# Mutating a nanobody against Tsuneonella CutA

The target is the divalent-cation tolerance protein CutA from Tsuneonella: MSLGAPALIWTPVDTAENARNLAISIVGSGLAACANVIGPIESHFVWKGAMQRSEEYGVLIKLDARTLDAAVAMVEELHVYDVPVVIGWRADSAPPATLAFLAYGLD

The starting nanobody, numbered sequentially along its chain, is: EVQLVESGGGLVQAGGSLRLFCAASGFTFKARPYAWLRQAPGKRREWVALITKRGKTYYADSVKDRFTISRDNAKNTVSLQMNSLKPEDTAIYFCARAGEEGIFLWGQGTQVTVSS

Predicted structure:
């Protein structure tokens, strides 16, 4: 049986406090090894045909790919937005020590 | 104040079954995501199962096809049916409920011991 692969989740949220709470919750759930709160960030998007700009905070979650789908679902459920952007992906490469760290929180 | 109370734990022989229950003493009836976690002696707390507010379920690889999470919204309870139990399943099992702002609420836990 092969070792797990690295994976990441990105989701922006409205405040540093909400980003912190999300990061704490997802790591505390055992679904992710760690999370970074990044911000403030400047978000640009089109909504109902008009260009929008807002200040947000990003949460970058690092985890073993074996829990990726469950973690994405949990992040969506924990999120304060009604329709959050939550994107998860498998990473292509990580050194063995990083893979062990990501997998260790699952044991 | 909202509290979660787990029950149904106990001692069971390997291969046996147990059903855990989680009752939320809450005030607003509202579908919320629930999770089960467990902590074995000397190990970190690990996620076991998740049920979303819409009822979709997810399981850790170690329990998939043996455990089933389900929810009764009318009774504000969540359960975990555990079949084909193994000694490795020995742990304190915690029910967790997602809060309004990403904060998890945890119960005190219920002990499950699976003997060889």
């Amino acid at each position: 049986m092969s070792l797990g692969a690295p994976a990441l989740i990105w989701t922006p949220v409205d405040t540093a406090e909400n980003a912190r709470n999300l990061a704490i919750s997802i790591v505390g759930s055992g679904l992710a090894a760690c999370a970074n709160v990044i911000g403030p960030i400047e978000s640009h998007f089109v909504w109902k045909g008009a260009m929008q700009r807002s200040e947000e905070y990003g949460v970058l979650i690092k985890l073993d790919a074996r829990t990726l789908d469950a973690a994405v679902a949990m992040v969506e459920e924990l999120h304060v937005y009604d329709v959050p952007v939550v994107i998860g992906w498998r990473a292509d490469s990580a050194p063995p020590a990083t893979l062990a760290f990501l997998a260790y929180g699952l044991d | 104040e909202v509290q979660l109370v787990e029950s149904g734990g106990g001692l069971v022989q390997a291969g046996g079954s147990l059903r855990l229950f989680c009752a939320a003493s809450g005030f607003t009836f509202k579908a919320r995501p629930y999770a089960w976690l467990r902590q074995a002696p000397g190990k970190r707390r690990e996620w076991v199962a998740l049920i979303t507010k819409r009822g979709k379920t997810y399981y850790a690889d170690s329990v998939k096809d043996r455990f089933t999470i389900s929810r009764d919204n009318a009774k504000n309870t969540v359960s975990l049916q555990m079949n084909s139990l193994k000694p490795e399943d020995t742990a304190i099992y915690f029910c967790a409920r997602a809060g309004e702002e990403g904060i998890f609420l945890w119960g005190q836990g219920t002990q499950v011991t699976v003997s060889s």

None of these binders has been made or tested; all structures and effects on binding are predictions.

Trial 1. In this binder, G102T with F104Y is predicted to reduce binding relative to the starting design, our reference. In CDR3, Gly102 hydrogen-bonds through its backbone to target Ser25, while Phe104 rests against target Ser29 and Met74. Both replacements add bulk and a hydroxyl, and the variant cannot be placed reliably on the target.

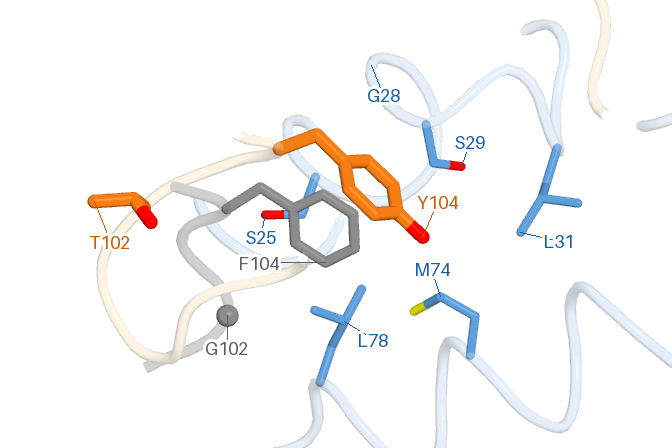
F104Y and G102T near Ser25, Ser29 and Met74, with old side chains gray, new ones orange and target residues blue. Each close-up shows one of several predicted models, with close polar atoms joined by dashes; the discussion ignores those that don't recur across predictions.

Trial 2. If E101H, G102L, I103R and F104Y are tested together, the variant is expected to fall behind the reference. Binder Glu101 only grazes target Asn21 and Ile103 has no lasting partner, so the main contacts at stake are again those of 102 and 104. No dependable complex emerges to show which mutation matters.

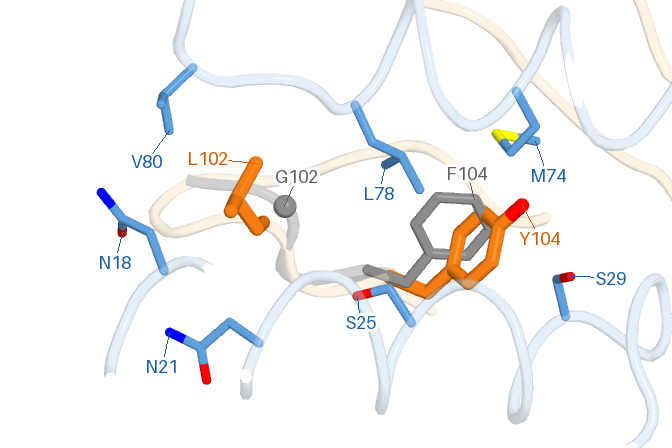
F104Y and G102L with target Asn21, Ser25, Ser29 and Met74.

Trial 3. When it comes to L50I, T52A, A98G and G102Y, predicted binding gets worse. In CDR2, Leu50 lies against target Met74 and Thr52 against target Glu77; in CDR3, Ala98 just brushes target Leu78. The variant's position is uncertain, and either altered CDR2 packing or a large ring at 102 could be responsible.

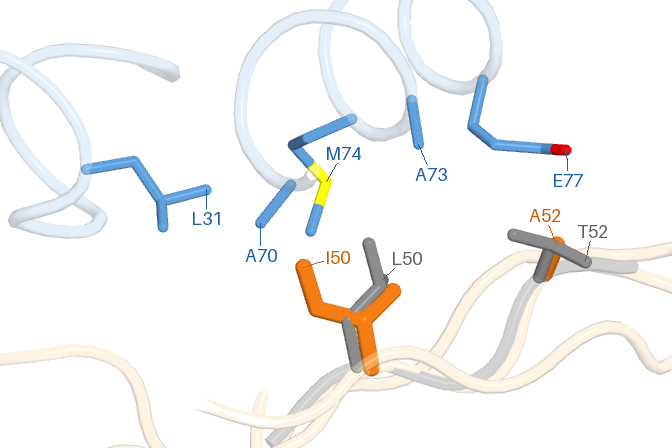
L50I and T52A with target Met74 and Glu77.

Trial 4. Put simply, T52A with F104V makes the modelled binder stick less tightly. Both mutations shorten side chains that touch the target, at Glu77 and at Ser29 and Met74 respectively. Lost packing is a plausible cause, though there is no trustworthy pose to confirm it.

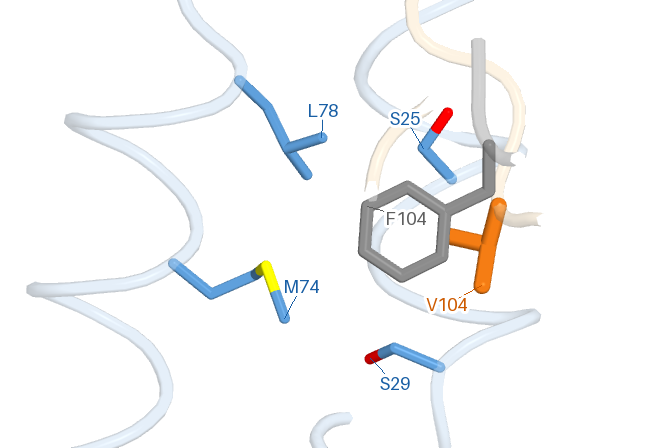
F104V with target Ser25, Ser29, Met74 and Leu78.

Trial 5. The likely effect of A35P, L50N, Y58R and A98G is weaker predicted binding. Binder Tyr58 in CDR2 covers target Asp69, Ala70 and Ala73. The variant trades that ring for a charge, makes the Met74 contact polar, and puts proline at CDR1 position 35, which has no stable target contact. Its placement is unresolved.

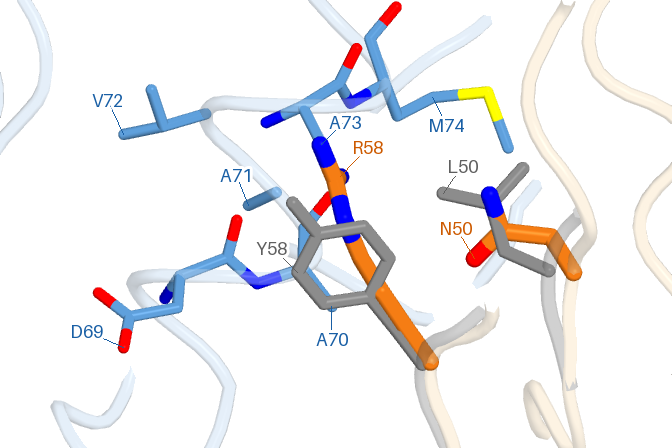
Y58R and L50N, laid onto the earlier design's pose, with target Asp69, Ala70, Ala73 and Met74.

Trial 6. Carrying P33T, A98F, I103M and F104W, the binder is expected to be weaker than the reference. Pro33 in CDR1 normally touches target Glu77. Larger rings at 98 and 104 might crowd the target around Leu78, but no convincing complex is found.

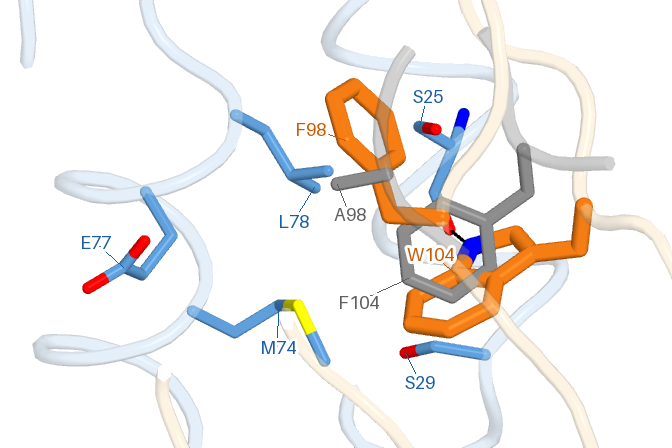
F104W and A98F with target Met74, Glu77 and Leu78.

Trial 7. In this binder, G102A is predicted to boost binding, and it becomes the reference. Ala102 keeps the backbone bond to target Ser25 and adds packing against target Asn21, Leu22 and Leu78, so one methyl group appears to fill a small hollow. Binder Glu101 gains a backbone bond to target Asn21, although it also approaches the similarly charged target Glu17.

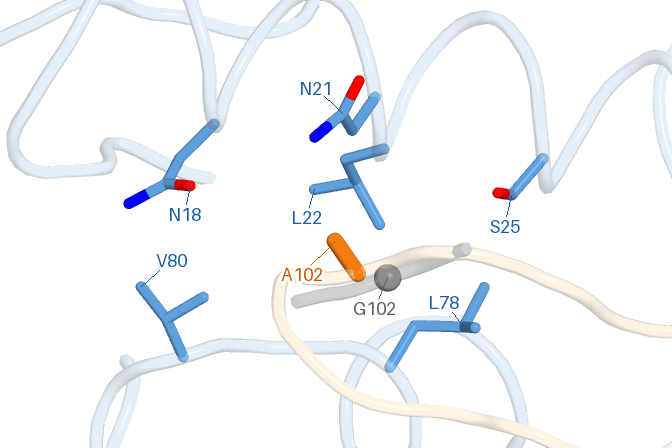
G102A with target Asn21, Leu22, Ser25 and Leu78.

Trial 8. If K53H and A98N are tested, the pair is expected to come out far behind the reference. Lys53 in CDR2 lies against acidic target Glu77, and histidine gives up most of its positive charge. Asn98 brings a polar group near target Leu78. Either could hurt, and the variant has no credible pose.

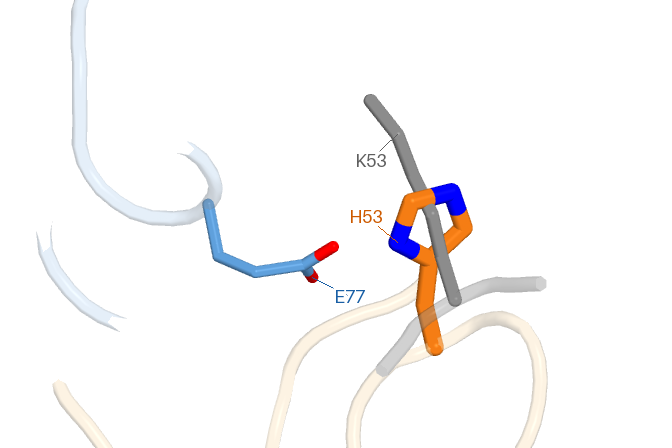
K53H with target Glu77.

Trial 9. Now, when it comes to F104W alone, predicted binding gets much worse. In the reference, Phe104 bonds through its backbone to target Ser25 and nestles among Ser25, Ser29, Met74 and Leu78. With tryptophan the binder no longer docks convincingly, suggesting that this pocket cannot take a double ring.

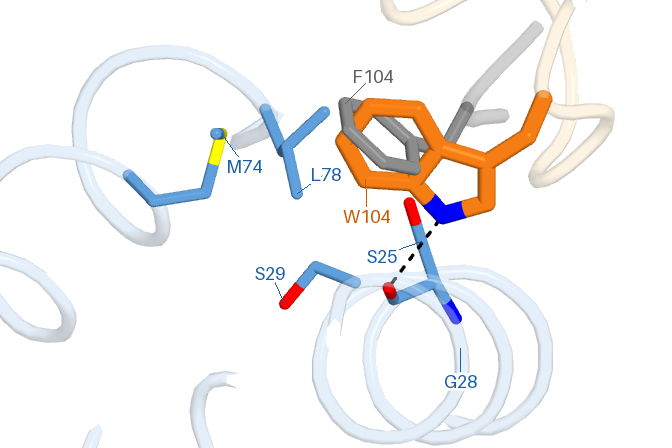
F104W with target Ser25, Ser29, Met74 and Leu78.

Trial 10. Put simply, L50M, Y58L, A98G and I103L together loosen the predicted grip. Binder Met50 still reaches target Met74 and adds Ala73, while positions 98 and 103 keep their partners. Leu58, however, only skims target Ala73, where tyrosine spanned three residues. That lost coverage is the likeliest explanation.

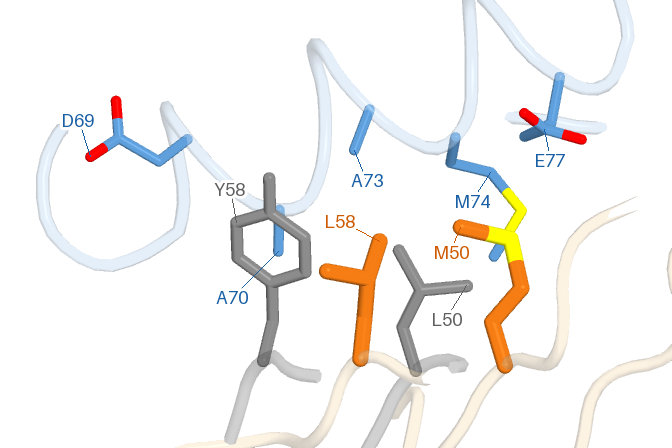
L50M and Y58L with target Asp69, Ala70, Ala73 and Met74.

Trial 11. The likely effect of E101L with F104L is much stronger predicted binding, and both are carried forward. Binder Leu101 keeps the backbone bond to target Asn21 while removing the negative charge near target Glu17. Leu104 retains its Ser25 bond and its packing on target Ser25, Ser29 and Leu78, and binder Ala98 settles against Leu78. Relieved repulsion and an easier fit may both contribute.

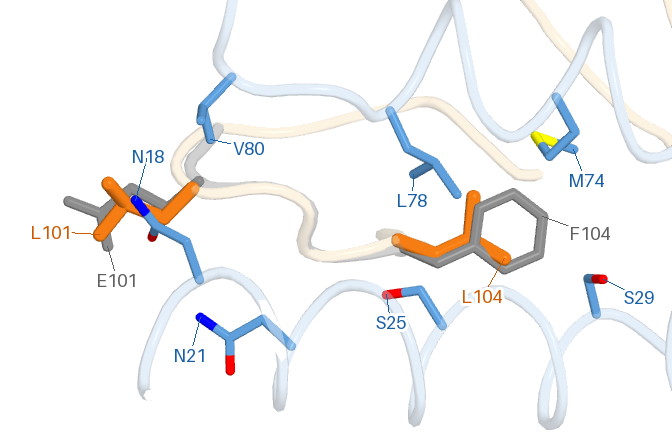
F104L and E101L with target Asn21, Ser25, Ser29 and Leu78.

Trial 12. Carrying P33I, K53R, K56R and A98G, the binder is expected to be stronger, and all four enter the reference. Binder Ile33 extends proline's contact with target Glu77 to hydrophobic Met74. Neighboring Arg32 now leans on Glu77 and hydrogen-bonds to the backbone of target His79. Binder Arg53 preserves a backbone bond to Glu77, Arg56 makes no lasting contact, and Gly98 pulls back from target Leu78. The gains around CDR1 may explain the result, though no mutation is isolated.

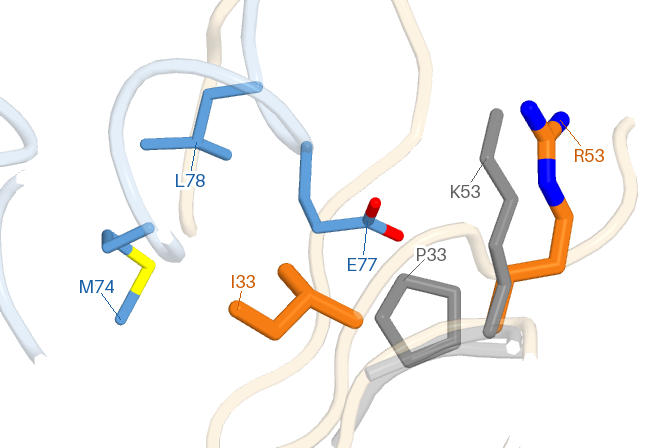
P33I and K53R with target Met74, Glu77 and Leu78.

Trial 13. In this binder, L104F is predicted to reduce binding sharply. Phenylalanine touches the same target residues that leucine now does: Ser25, Ser29, Met74 and Leu78. Binder Ile103 loses target Asn21, while Arg32 gains a bond to the backbone of target Glu77. These shifts hardly explain so large a drop, but this single reversal shows leucine is favored, perhaps because a rigid ring displaces the loop.

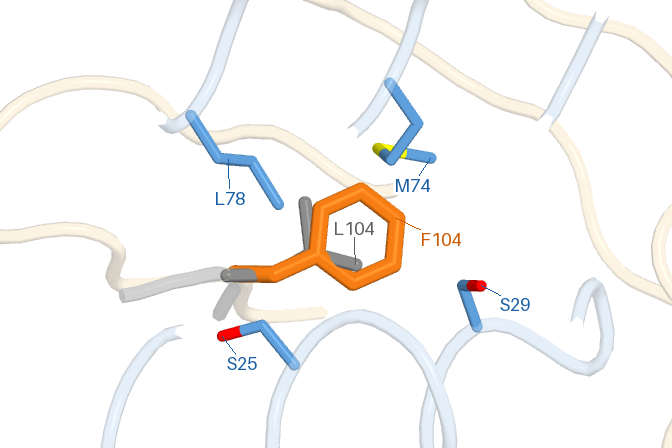
L104F with target Ser25, Ser29, Met74 and Leu78.

Trial 14. If I33P, E100D, A102G and I103T are tested, the variant is expected to come out about level with the reference, which stays. Binder Pro33 loses target Met74, Gly102 loses Asn21 and Leu22, and Arg32 loses its Glu77 packing and His79 bond. Thr103 still meets target Asn21, and Asp100 remains uninvolved. New packing by binder Trp47 on Gly30 and Arg53 on Glu77 may compensate, but the contacts do not fully explain the tie.

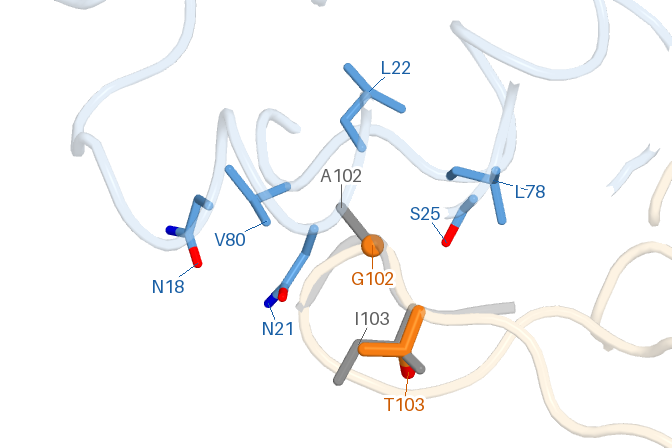
A102G and I103T with target Asn21, Leu22 and Ser25.

Trial 15. When it comes to L50Y, R53N, Y58L and I103L, predicted binding gets far worse. Binder Asn53 loses the bond to target Glu77, Leu58 holds only Ala70, and Tyr50 shifts from Ala70 to Ala73 while keeping Met74. Binder Leu103 stays on target Asn21, but Leu104 loses Met74. New framework hydrogen bonds apparently cannot offset the weakened CDR2 contacts.

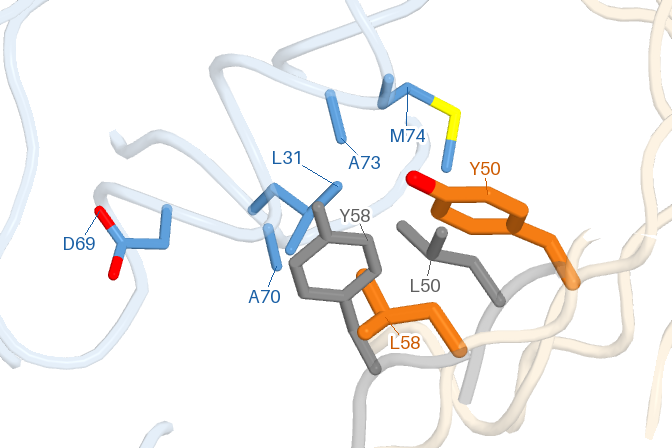
L50Y and Y58L with target Asp69, Ala70, Ala73 and Met74.

Trial 16. Put simply, L104Y makes the modelled binder stick far less tightly. Tyrosine brings a ring and a hydroxyl to leucine's pocket among target Ser25, Ser29, Met74 and Leu78. No reliable pose remains, consistent with a site too tight for it.

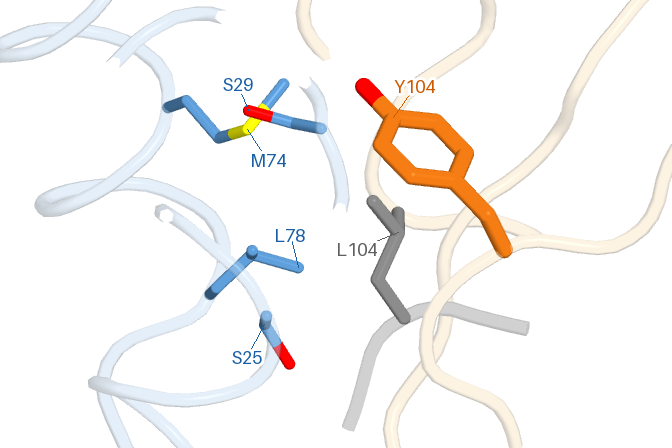
L104Y with target Ser25, Ser29, Met74 and Leu78.

The best design comes from trial 12 and is predicted to bind far better than the start. It carries P33I, K53R, K56R, A98G, E101L, G102A and F104L: EVQLVESGGGLVQAGGSLRLFCAASGFTFKARIYAWLRQAPGKRREWVALITRRGRTYYADSVKDRFTISRDNAKNTVSLQMNSLKPEDTAIYFCARGGELAILLWGQGTQVTVSS

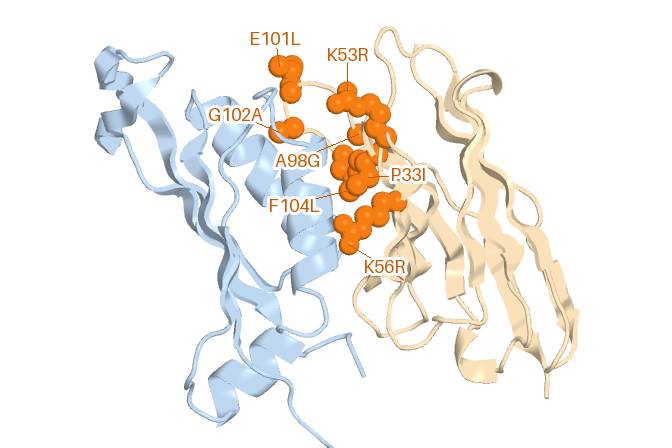
The final complex, with the target pale blue, the binder pale orange and side chains that differ from the start as orange spheres.

The predictions favor a CDR3 that fits closely against the target, with backbone bonds to its Asn21 and Ser25. The clearest preference is leucine at binder position 104, where phenylalanine, tyrosine and tryptophan all fare poorly; valine appears only in a losing pair. Position 102 suits alanine, although glycine can be tolerated, and every variant with something larger loses. An uncharged residue at 101 plausibly avoids repulsion from target Glu17.

Along the target's helix from Asp69 to Leu78, the predictions favor a broad ring at binder position 58, leucine at 50, threonine at 52 and lysine or arginine at 53, with isoleucine at 33 optional. These preferences rest on combined mutations and are less certain. Framework Trp47 and Arg44 add contacts but are never varied. The changes to avoid are bulk at 102 and 104, and stripping away CDR2's contacts with target Ala70, Ala73 and Glu77.